# Redesigning a nanobody against a histidine phosphatase family protein

The target was a histidine phosphatase family protein from *Nocardia cyriacigeorgica*.

Target sequence: MDEAIAYPLPRPTEIAGVWAIRHGQSTVNAAAERPDADTRPRVPDRTIELSALGRQQAAALGVWWSRLGGDRPRIVLCSPYLRTRHTWAAMEQAAHGCGDDPVVVVDERLRDREMGALELWSPAAIRRDAPEEAERRARLGDWFYRPPGGESLADVTLRVRDLINDLERPAARAHILIVAHDATIAALRRIFAGPGSELPEELPPVPNASVSQWIQDQGRLKLVRWGASVNEGIA

Starting nanobody, numbered sequentially along the chain: QVQLQESGGGLVQPGGSLRLSCAASGSINDQYILGWYRQAPGKQRELVAAILGSRITNYADSVKGRFTISRDNAKNTVYLQMNSLKPEDTAVYYCTAAPVTTRANYWGQGTQVTVSS

This is the structural model for those sequences.
């Protein structure tokens, strides 16, 4: 289509910037790295804690946080899950209160994608014990696939968009830090890219303790970095 | 710039209710994070509740379901409705306001809440 059509554009945003951090490695993430990772833990997902490595990662994030300049966010939005709250707590401790008093808000709209009956199932366990669900996911794709009792990525994006909409006025001209999960950070990328953007169905990975960043550019939040490690000299 | 004055504290029996009010001398708007902190004797000050904009709220786990923060920007006032009060809620309660675009933090002088039989 060569002629410009007056499509609805995403509304301009006045938010100055967004940092998004995926929590440090959890005990479930660590278990999934083992060669025999084929488990279905029976604990509530919200109670999964950081591994020892996850706590070290969070402390490194705190050092990085303490070195941010005058654009360091006043607003920290955190998922209610223990692994995200503990990631922030370890960051705050490592930063030693470096003269900054961010206000931390825990918001349920940042919780991880609810997987329903498949909560905490490994992909191997799904393929073995619920192959019909693996087939449904492959046919429908992650955007629309809902695990039984759970959420699609579209559902997650709707609730994260609701949070972003609530932030537009109060966070105008401010920088925000979000501490959350890979699914919610993927939702942010789709929200900030706007309707009609051509993003792949599967985005690049969001590693544990990684940093993603958007900066204001002419009424839009433009992606600057995705899934970056603080140990590689990012600022 | 902004002066904050708490009111509504006092002595109440366990299970009772109180409503704290905090009047701001300057204009507050949706770009202020408004909050309530408390400090019991010998303990560190802790966040009780915060509100950003009209709908972004956060509560300490110890008060969830019992306390409600609200704001009325037209009256330059923030409220804390405290229900089902427990002796552990005994503390000095401080109102706070923090604009999101600056590093300023404004604090009230505090109001005593005592929950005792």
């Amino acid at each position: 289509m060569d002629e410009a059509i007056a499509y609805p554009l995403p509304r301009p945003t006045e938010i100055a910037g967004v940092w998004a951090i995926r929590h440090g490695q959890s005990t479930v993430n660590a278990a999934a790295e083992r060669p025999d990772a084929d488990t279905r833990p029976r604990v509530p997902d919200r109670t999964i804690e950081l591994s020892a490595l996850g706590r070290q990662q969070a402390a490194a994030l705190g050092v990085w946080w303490s070195r941010l300049g005058g654009d360091r966010p006043r607003i920290v939005l955190c998922s209610p899950y223990l692994r995200t709250r503990h990631t922030w707590a370890a960051m705050e401790q490592a930063a030693h209160g470096c003269g900054d008093d961010p206000v931390v808000v825990v918001d349920e709209r940042l919780r991880d994608r609810e997987m329903g009956a498949l909560e905490l199932w490994s992909p191997a366990a799904i393929r073995r014990d619920a192959p019909e669900e693996a087939e449904r996911r492959a046919r429908l794709g992650d955007w629309f696939y809902r695990p039984p009792g759970g959420e699609s990525l579209a559902d997650v994006t709707l609730r994260v968009r609701d949070l972003i909409n609530d932030l537009e006025r109060p966070a105008a001209r401010a920088h925000i830090l979000i501490v959350a999960h890979d699914a919610t950070i993927a939702a942010l990328r789709r929200i900030f890219a706007g309707p009609g953007s051509e993003l792949p169905e599967e985005l690049p990975p969001v590693p544990n303790a990684s940093v993603s960043q958007w900066i204001q550019d002419q009424g839009r939040l433009k992606l600057v970095r995705w899934g970056a490690s603080v140990n590689e000299g990012i600022a | 710039q902004v002066q904050l004055q708490e009111s509504g504290g006092g002595l109440v029996q366990p299970g009772g209710s109180l409503r704290l009010s905090c009047a701001a001398s300057g204009s507050i708007n949706d770009q202020y994070i408004l909050g309530w902190y408390r400090q019991a004797p010998g303990k560190q000050r802790e966040l009780v509740a915060a509100i950003l904009g009209s709908r972004i709220t956060n509560y300490a786990d110890s008060v969830k379901g019992r306390f409600t923060i609200s704001r009325d920007n037209a009256k330059n006032t923030v409220y804390l409705q405290m229900n089902s009060l427990k002796p552990e809620d005994t503390a000095v309660y401080y109102c706070t306001a923090a604009p999101v675009t600056t590093r300023a933090n404004y604090w009230g002088q505090g109001t005593q809440v005592t929950v005792s039989s």

All structures and effects of sequence changes described here were computed, not measured.

## Round 1: D30F, L52M, G53A

In the binder's CDR1, Asp30 formed a salt bridge with target Arg169. In CDR2, Leu52 lay against target Ile75 and Pro170, and Gly53 grazed that proline. Predicted binding under D30F, L52M and G53A was impaired, so the starting sequence remained the working design.

Phe30 rested on target Arg169 and Pro170 without the salt bridge, Met52 kept only Ile75, and Ala53 made no lasting contact. Lost charge pairing or poorer packing could each explain the decline.

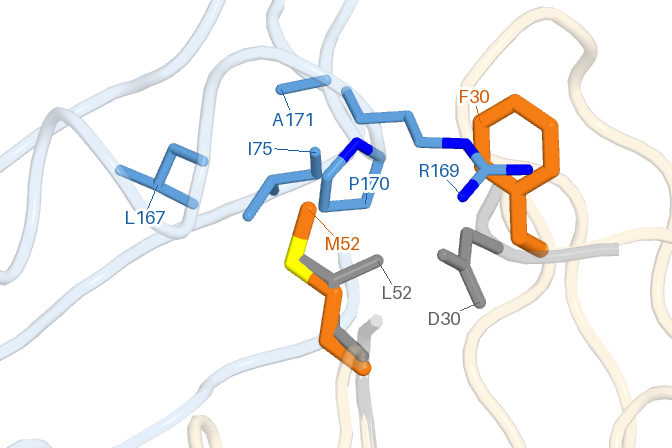
L52M and D30F near target Ile75, Arg169 and Pro170, with old side chains gray, new ones orange and target residues blue. Dashes in these pictures mark polar contacts in a single prediction; the discussion ignores those that don't recur across predictions.

## Round 2: L52D

L52D placed a carboxylate where binder Leu52 met target Ile75 and Pro170. This variant was predicted to underperform the working design by a wide margin and was discarded.

It could not be placed reliably on the target. Aspartate probably paid a heavy price for shedding water against a nonpolar patch that offered no compensating charge.

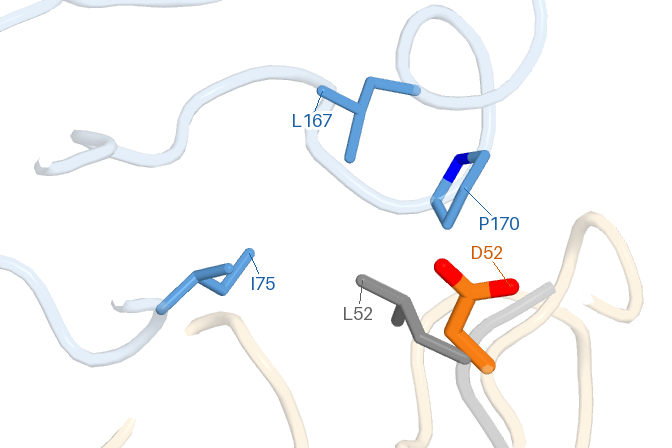
L52D laid onto the earlier pose, beside target Ile75, Leu167 and Pro170.

## Round 3: R55P, P99D

Binder Arg55 in CDR2 formed a salt bridge with target Asp166, while the backbone of Pro99 in CDR3 hydrogen-bonded to target Arg74. R55P and P99D yielded a binder expected to grip less firmly, and neither was kept.

Asp99 preserved the backbone bond. Pro55 still touched target Asp166 but could not pair with its charge, and binder Ile56 and Asn58 lost contact with target Leu163 and Val106, respectively. This suggested a disturbed CDR2, although the edits were not tested separately.

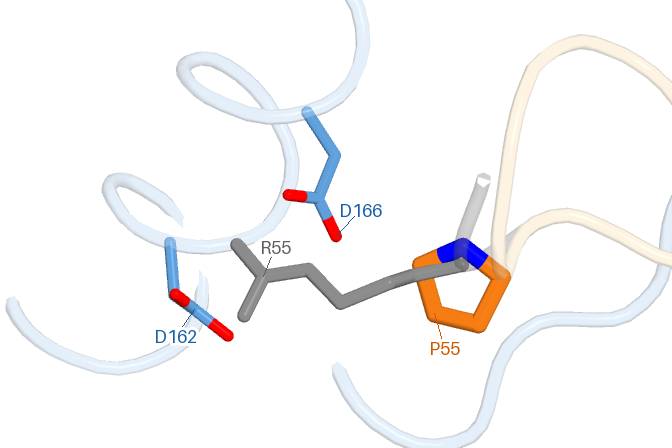
R55P beside target Asp162 and Asp166.

## Round 4: Q31W, N58I, R103E

In CDR1, Gln31 hydrogen-bonded to target Arg173 and the backbone of Pro170 and Ala172. Asn58 in CDR2 bonded to the backbone of target Val104, and Arg103 in CDR3 paired with target Asp100 while contacting Arg72 and Arg74. The computed outcome of Q31W, N58I and R103E was a large loss, and the working design stood.

No dependable model of the complex emerged. Removing hydrogen-bonding amides, adding bulk and reversing a charge might all have contributed.

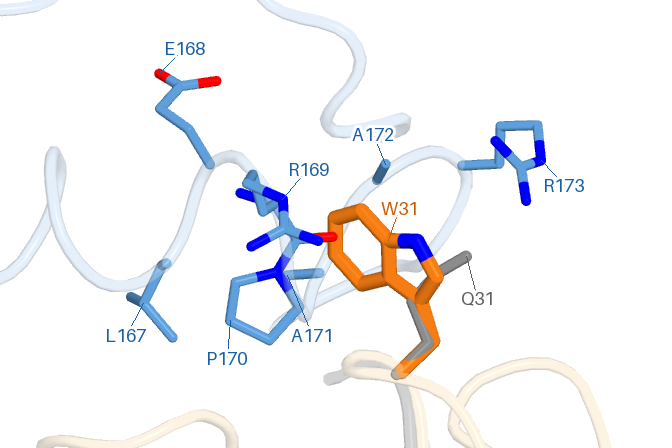
Q31W laid onto the earlier pose, near target Pro170, Ala172 and Arg173.

## Round 5: T102V, N105D

Binder Thr102 and Asn105, both in CDR3, hydrogen-bonded to target Arg74, the threonine through its backbone. Against the working design, the predicted result of T102V and N105D was a wash, and they were not adopted.

Val102 retained the backbone bond, which needs no particular side chain. Asp105 formed a salt bridge with target Arg74, perhaps gaining too little over the original hydrogen bond to outweigh the cost of desolvating a charge.

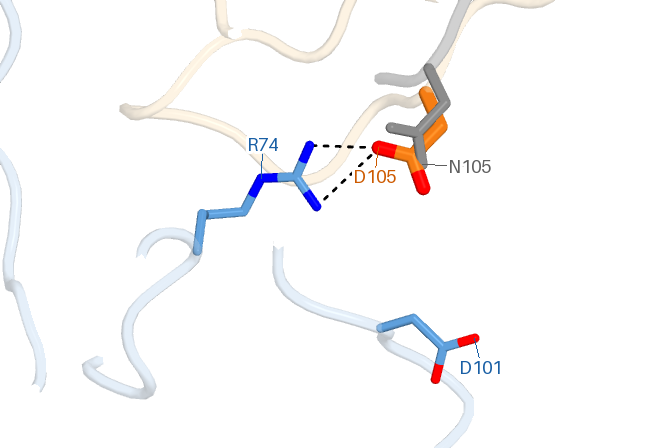
N105D near target Arg74 and Asp101.

## Round 6: L52E, G53V, R103P

Binder Leu52 contacted target Ile75 and Pro170, with Gly53 brushing the latter, and binder Arg103 engaged target Arg72, Arg74 and Asp100. Modelled binding under L52E, G53V and R103P was severely impaired, and the set was dropped.

The variant's position on the target was uncertain. An acid at position 52 was a likely cause, given round 2, although added bulk at 53 or a proline constraining CDR3 could also have mattered.

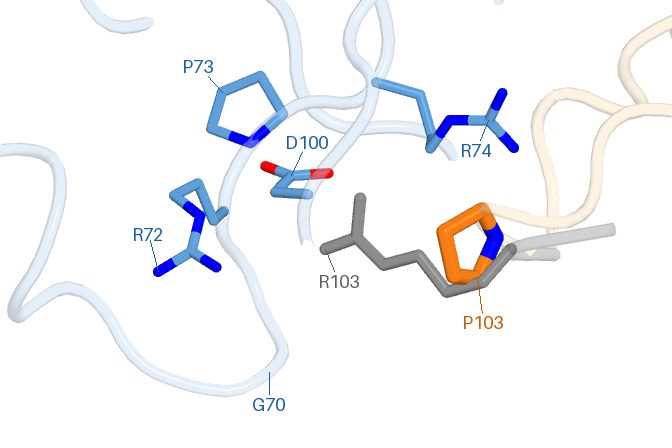
R103P laid onto the earlier pose, near target Arg72, Arg74 and Asp100.

## Round 7: N29D, A98L

Asn29 in CDR1 had no persistent partner, and Ala98 in CDR3 only skimmed target Arg74. The binder carrying N29D and A98L outperformed the working design in predicted binding and replaced it.

Asp29 remained unpaired, Leu98 lightly touched target Arg74 and Val103, and binder Gln31 lost its bond to the backbone of target Pro170. These contacts did not explain the gain. Longer-range attraction between the new acid and the target's arginines was one possibility.

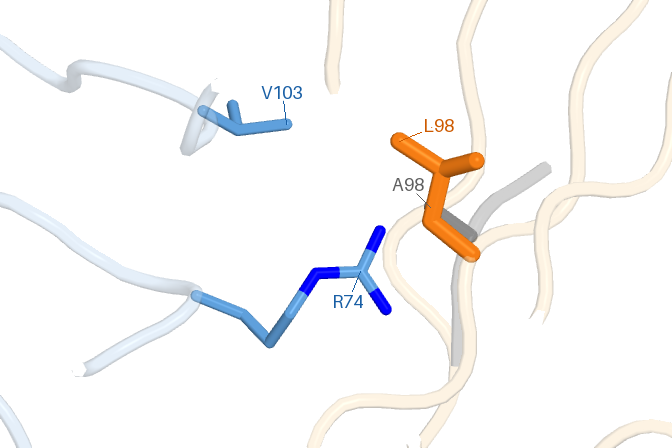
A98L beside target Arg74 and Val103.

## Round 8: P99F, R103E

Binder Pro99 held target Arg74 through a backbone hydrogen bond, while binder Arg103 paired with target Asp100 and bonded to the backbone of Arg72. P99F and R103E yielded a weaker predicted grip and were rejected.

Phe99 made no stable contact. Glu103 found a salt bridge with target Arg74 but sat close to the like charge of Asp100, which may have offset it. CDR1 contacts also shifted, so the cause could not be localized.

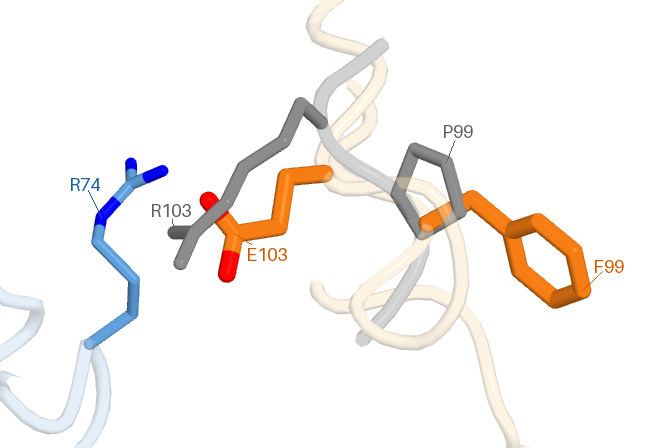
R103E and P99F near target Arg74, with the old binder laid onto the new pose.

## Round 9: R55G, L98D, V100T

Binder Arg55 now bridged to target Asp162 and Asp166. In CDR3, Leu98 grazed target Arg74 and Val103, and Val100 leaned on target Ile75. The outcome of R55G, L98D and V100T for predicted engagement was a large loss, and none was carried forward.

The complex could not be modelled with confidence. The edits removed salt bridges and brought polar groups toward nonpolar target residues, and either change could have been costly.

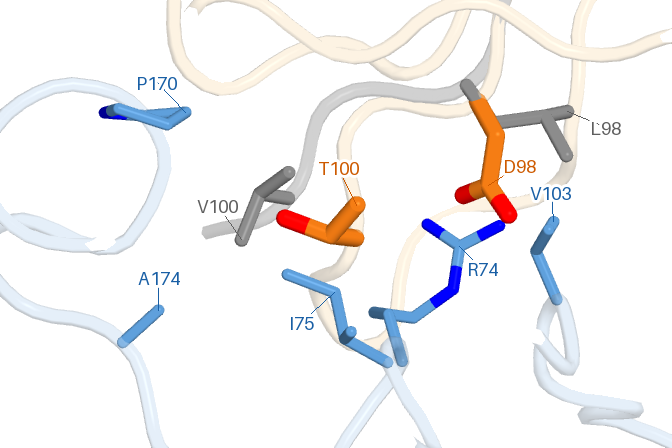
V100T and L98D laid onto the earlier pose, near target Arg74, Ile75 and Val103.

## Round 10: P99L, V100I, N105Q

Binder Asn105 and the Pro99 backbone hydrogen-bonded to target Arg74, while binder Val100 contacted target Ile75. Relative to the working design, the computed result of P99L, V100I and N105Q was a loss, so they were set aside.

Ile100 lay against target Arg74 and Ile75 and bonded to the arginine through its backbone. However, Leu99 and Gln105 had no steady partners, and binder Thr102 and Ala104 lost their backbone bonds to Arg74. The rearranged loop probably held that arginine less well.

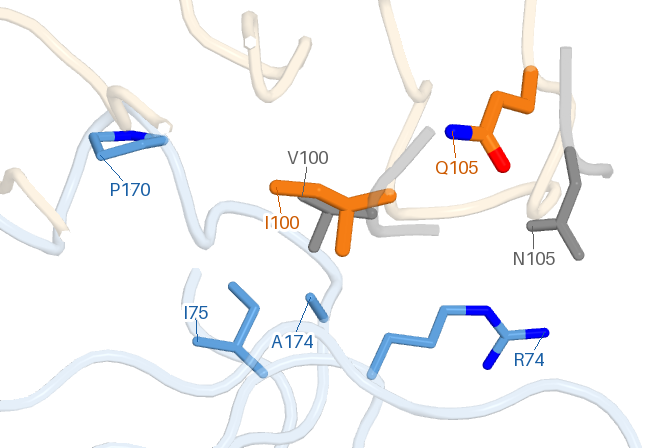
V100I and N105Q near target Arg74, Ile75 and Ala174.

## Round 11: R103K

R103K kept the positive charge with which binder Arg103 paired with target Asp100. Predicted binding was preserved, and the working design was left unchanged.

Lys103 still bonded to the backbone of target Arg72 and touched Asp100, but without a salt bridge. That bridge therefore appeared dispensable.

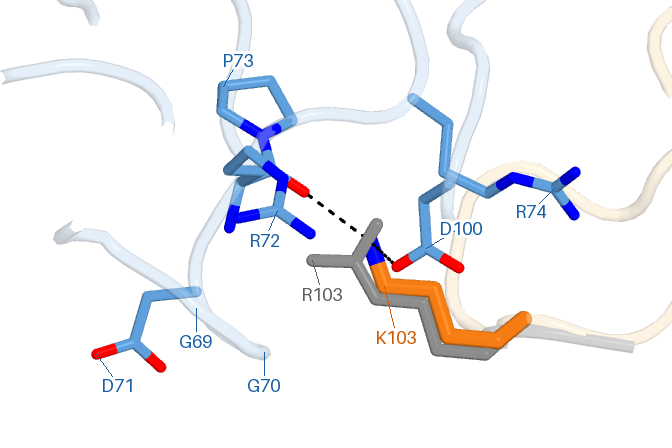
R103K among target Arg72, Arg74 and Asp100.

## Round 12: Q31I

Binder Gln31 rested on target Pro170 and hydrogen-bonded to Arg173 and the backbone of Ala172. With Q31I, the binder was predicted to fall far short of the working design, and glutamine was retained.

Ile31 made only glancing contact with target Arg169, Pro170 and Arg173, and binder Ala104 lost its backbone bond to target Arg74. A branched, nonpolar side chain apparently suited this stretch of the target much less than a flexible, polar one.

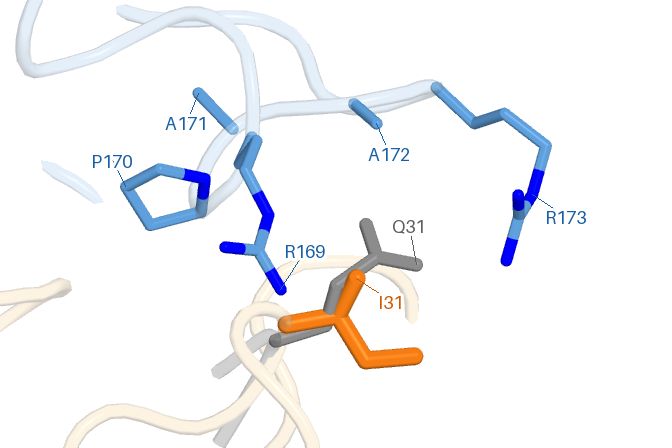
Q31I beside target Arg169, Pro170, Ala172 and Arg173.

## Round 13: N58S

Binder Asn58 lay along a target strand, touching Val105 and hydrogen-bonding to the backbone of Val104. N58S yielded a binder expected to grip more firmly, which became the working design.

Ser58 kept the contact with target Val105 but bonded to the backbone of Val106 instead. Binder Ile33 also reached target Ile75, and framework Lys64 paired with target Glu108. The shorter side chain may have let the binder settle better against the strand.

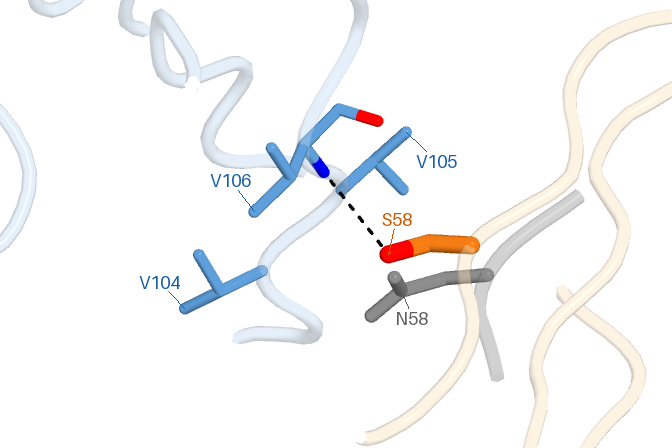
N58S alongside target Val104, Val105 and Val106.

## Round 14: R103N

R103N removed the charge of binder Arg103, which still contacted target Arg72, Arg74 and Asp100. The outcome for modelled engagement was essentially no change, and arginine stayed.

Asn103 merely brushed target Arg74, and the bridge between binder Lys64 and target Glu108 disappeared. Neither that bridge nor the arginine seemed essential. At position 103, attraction to target Asp100 may have been balanced by repulsion from Arg72 and Arg74.

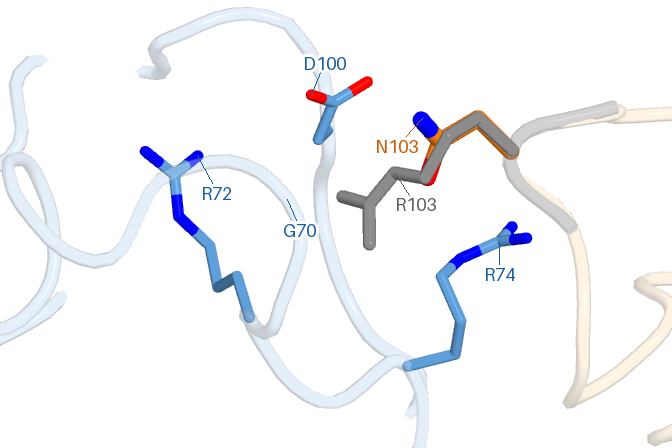
R103N near target Arg72, Arg74 and Asp100.

## Round 15: T57I, P99L, V100A

Thr57 in CDR2 lightly touched target Val105 and Val106. In CDR3, the Pro99 backbone bonded to target Arg74, and Val100 sat against target Ile75 and Ala174. Compared with the working design, the predicted result of T57I, P99L and V100A was a gain, and all were kept.

Ile57 grazed target Val106, Leu99 had no regular contact, and Ala100 retained target Ile75. Binder Leu52 gained target Val105, and Asp29 took over from Asp30 in pairing with target Arg169. Binder Gln31 also moved onto Arg169, giving up target Pro170 and Ala172, so those particular contacts were apparently not required. Since P99L had also appeared in the losing set of round 10, the smaller residue at 100 may have helped the binder reseat, but no edit was isolated.

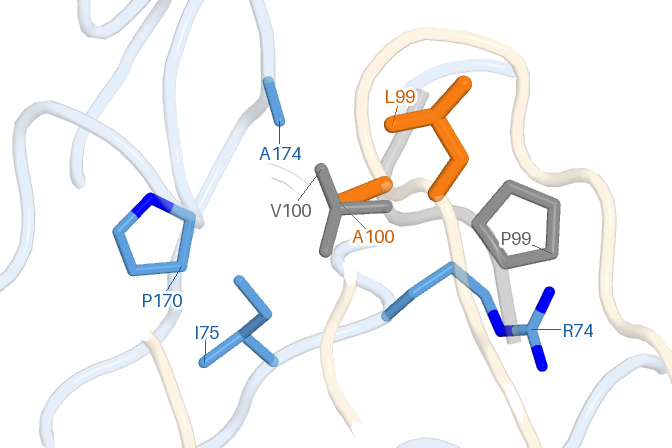
V100A and P99L near target Arg74, Ile75, Pro170 and Ala174.

## The final design

The best design came from round 15 and carried N29D, T57I, N58S, A98L, P99L and V100A. It was predicted to bind far better than the starting nanobody, with a confidently modelled interface.

Final sequence: QVQLQESGGGLVQPGGSLRLSCAASGSIDDQYILGWYRQAPGKQRELVAAILGSRIISYADSVKGRFTISRDNAKNTVYLQMNSLKPEDTAVYYCTALLATTRANYWGQGTQVTVSS

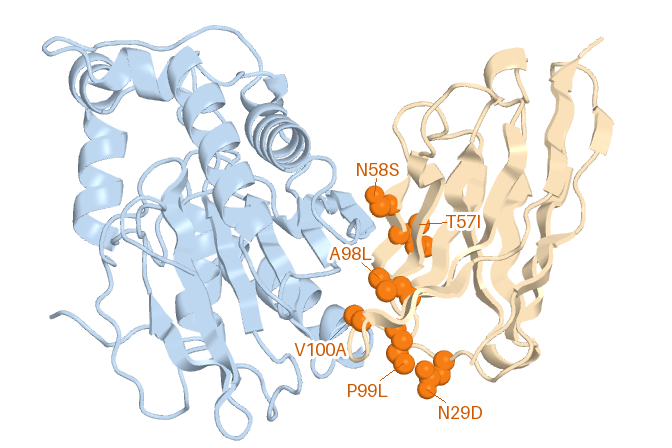
The final complex, with the target pale blue, the binder pale orange and side chains that differ from the start shown as orange spheres.

## What this target wants from a binder

The predictions favored a nonpolar center. Binder Leu52 covered target Val105 and Pro170, binder Ile33 and Ala100 met target Ile75, and binder Ile56 lay against target Leu163 and Leu167, although positions 33 and 56 were never varied. Around this center, single edits supported glutamine over isoleucine at 31 and a small hydrogen-bonding serine at 58.

The favored designs also placed a CDR1 acid against target Arg169, binder Arg55 against target Asp162 and Asp166, and CDR3 backbone against target Arg74, though these features were not tested in isolation. Position 103 tolerated lysine or asparagine despite the arginine's extensive contacts.

The predictions argued most clearly against an acid at 52 and isoleucine at 31. From combined edits, and so less certainly, they also disfavored removing Arg55, placing polar residues at 98 and 100, and putting glutamate or proline at 103.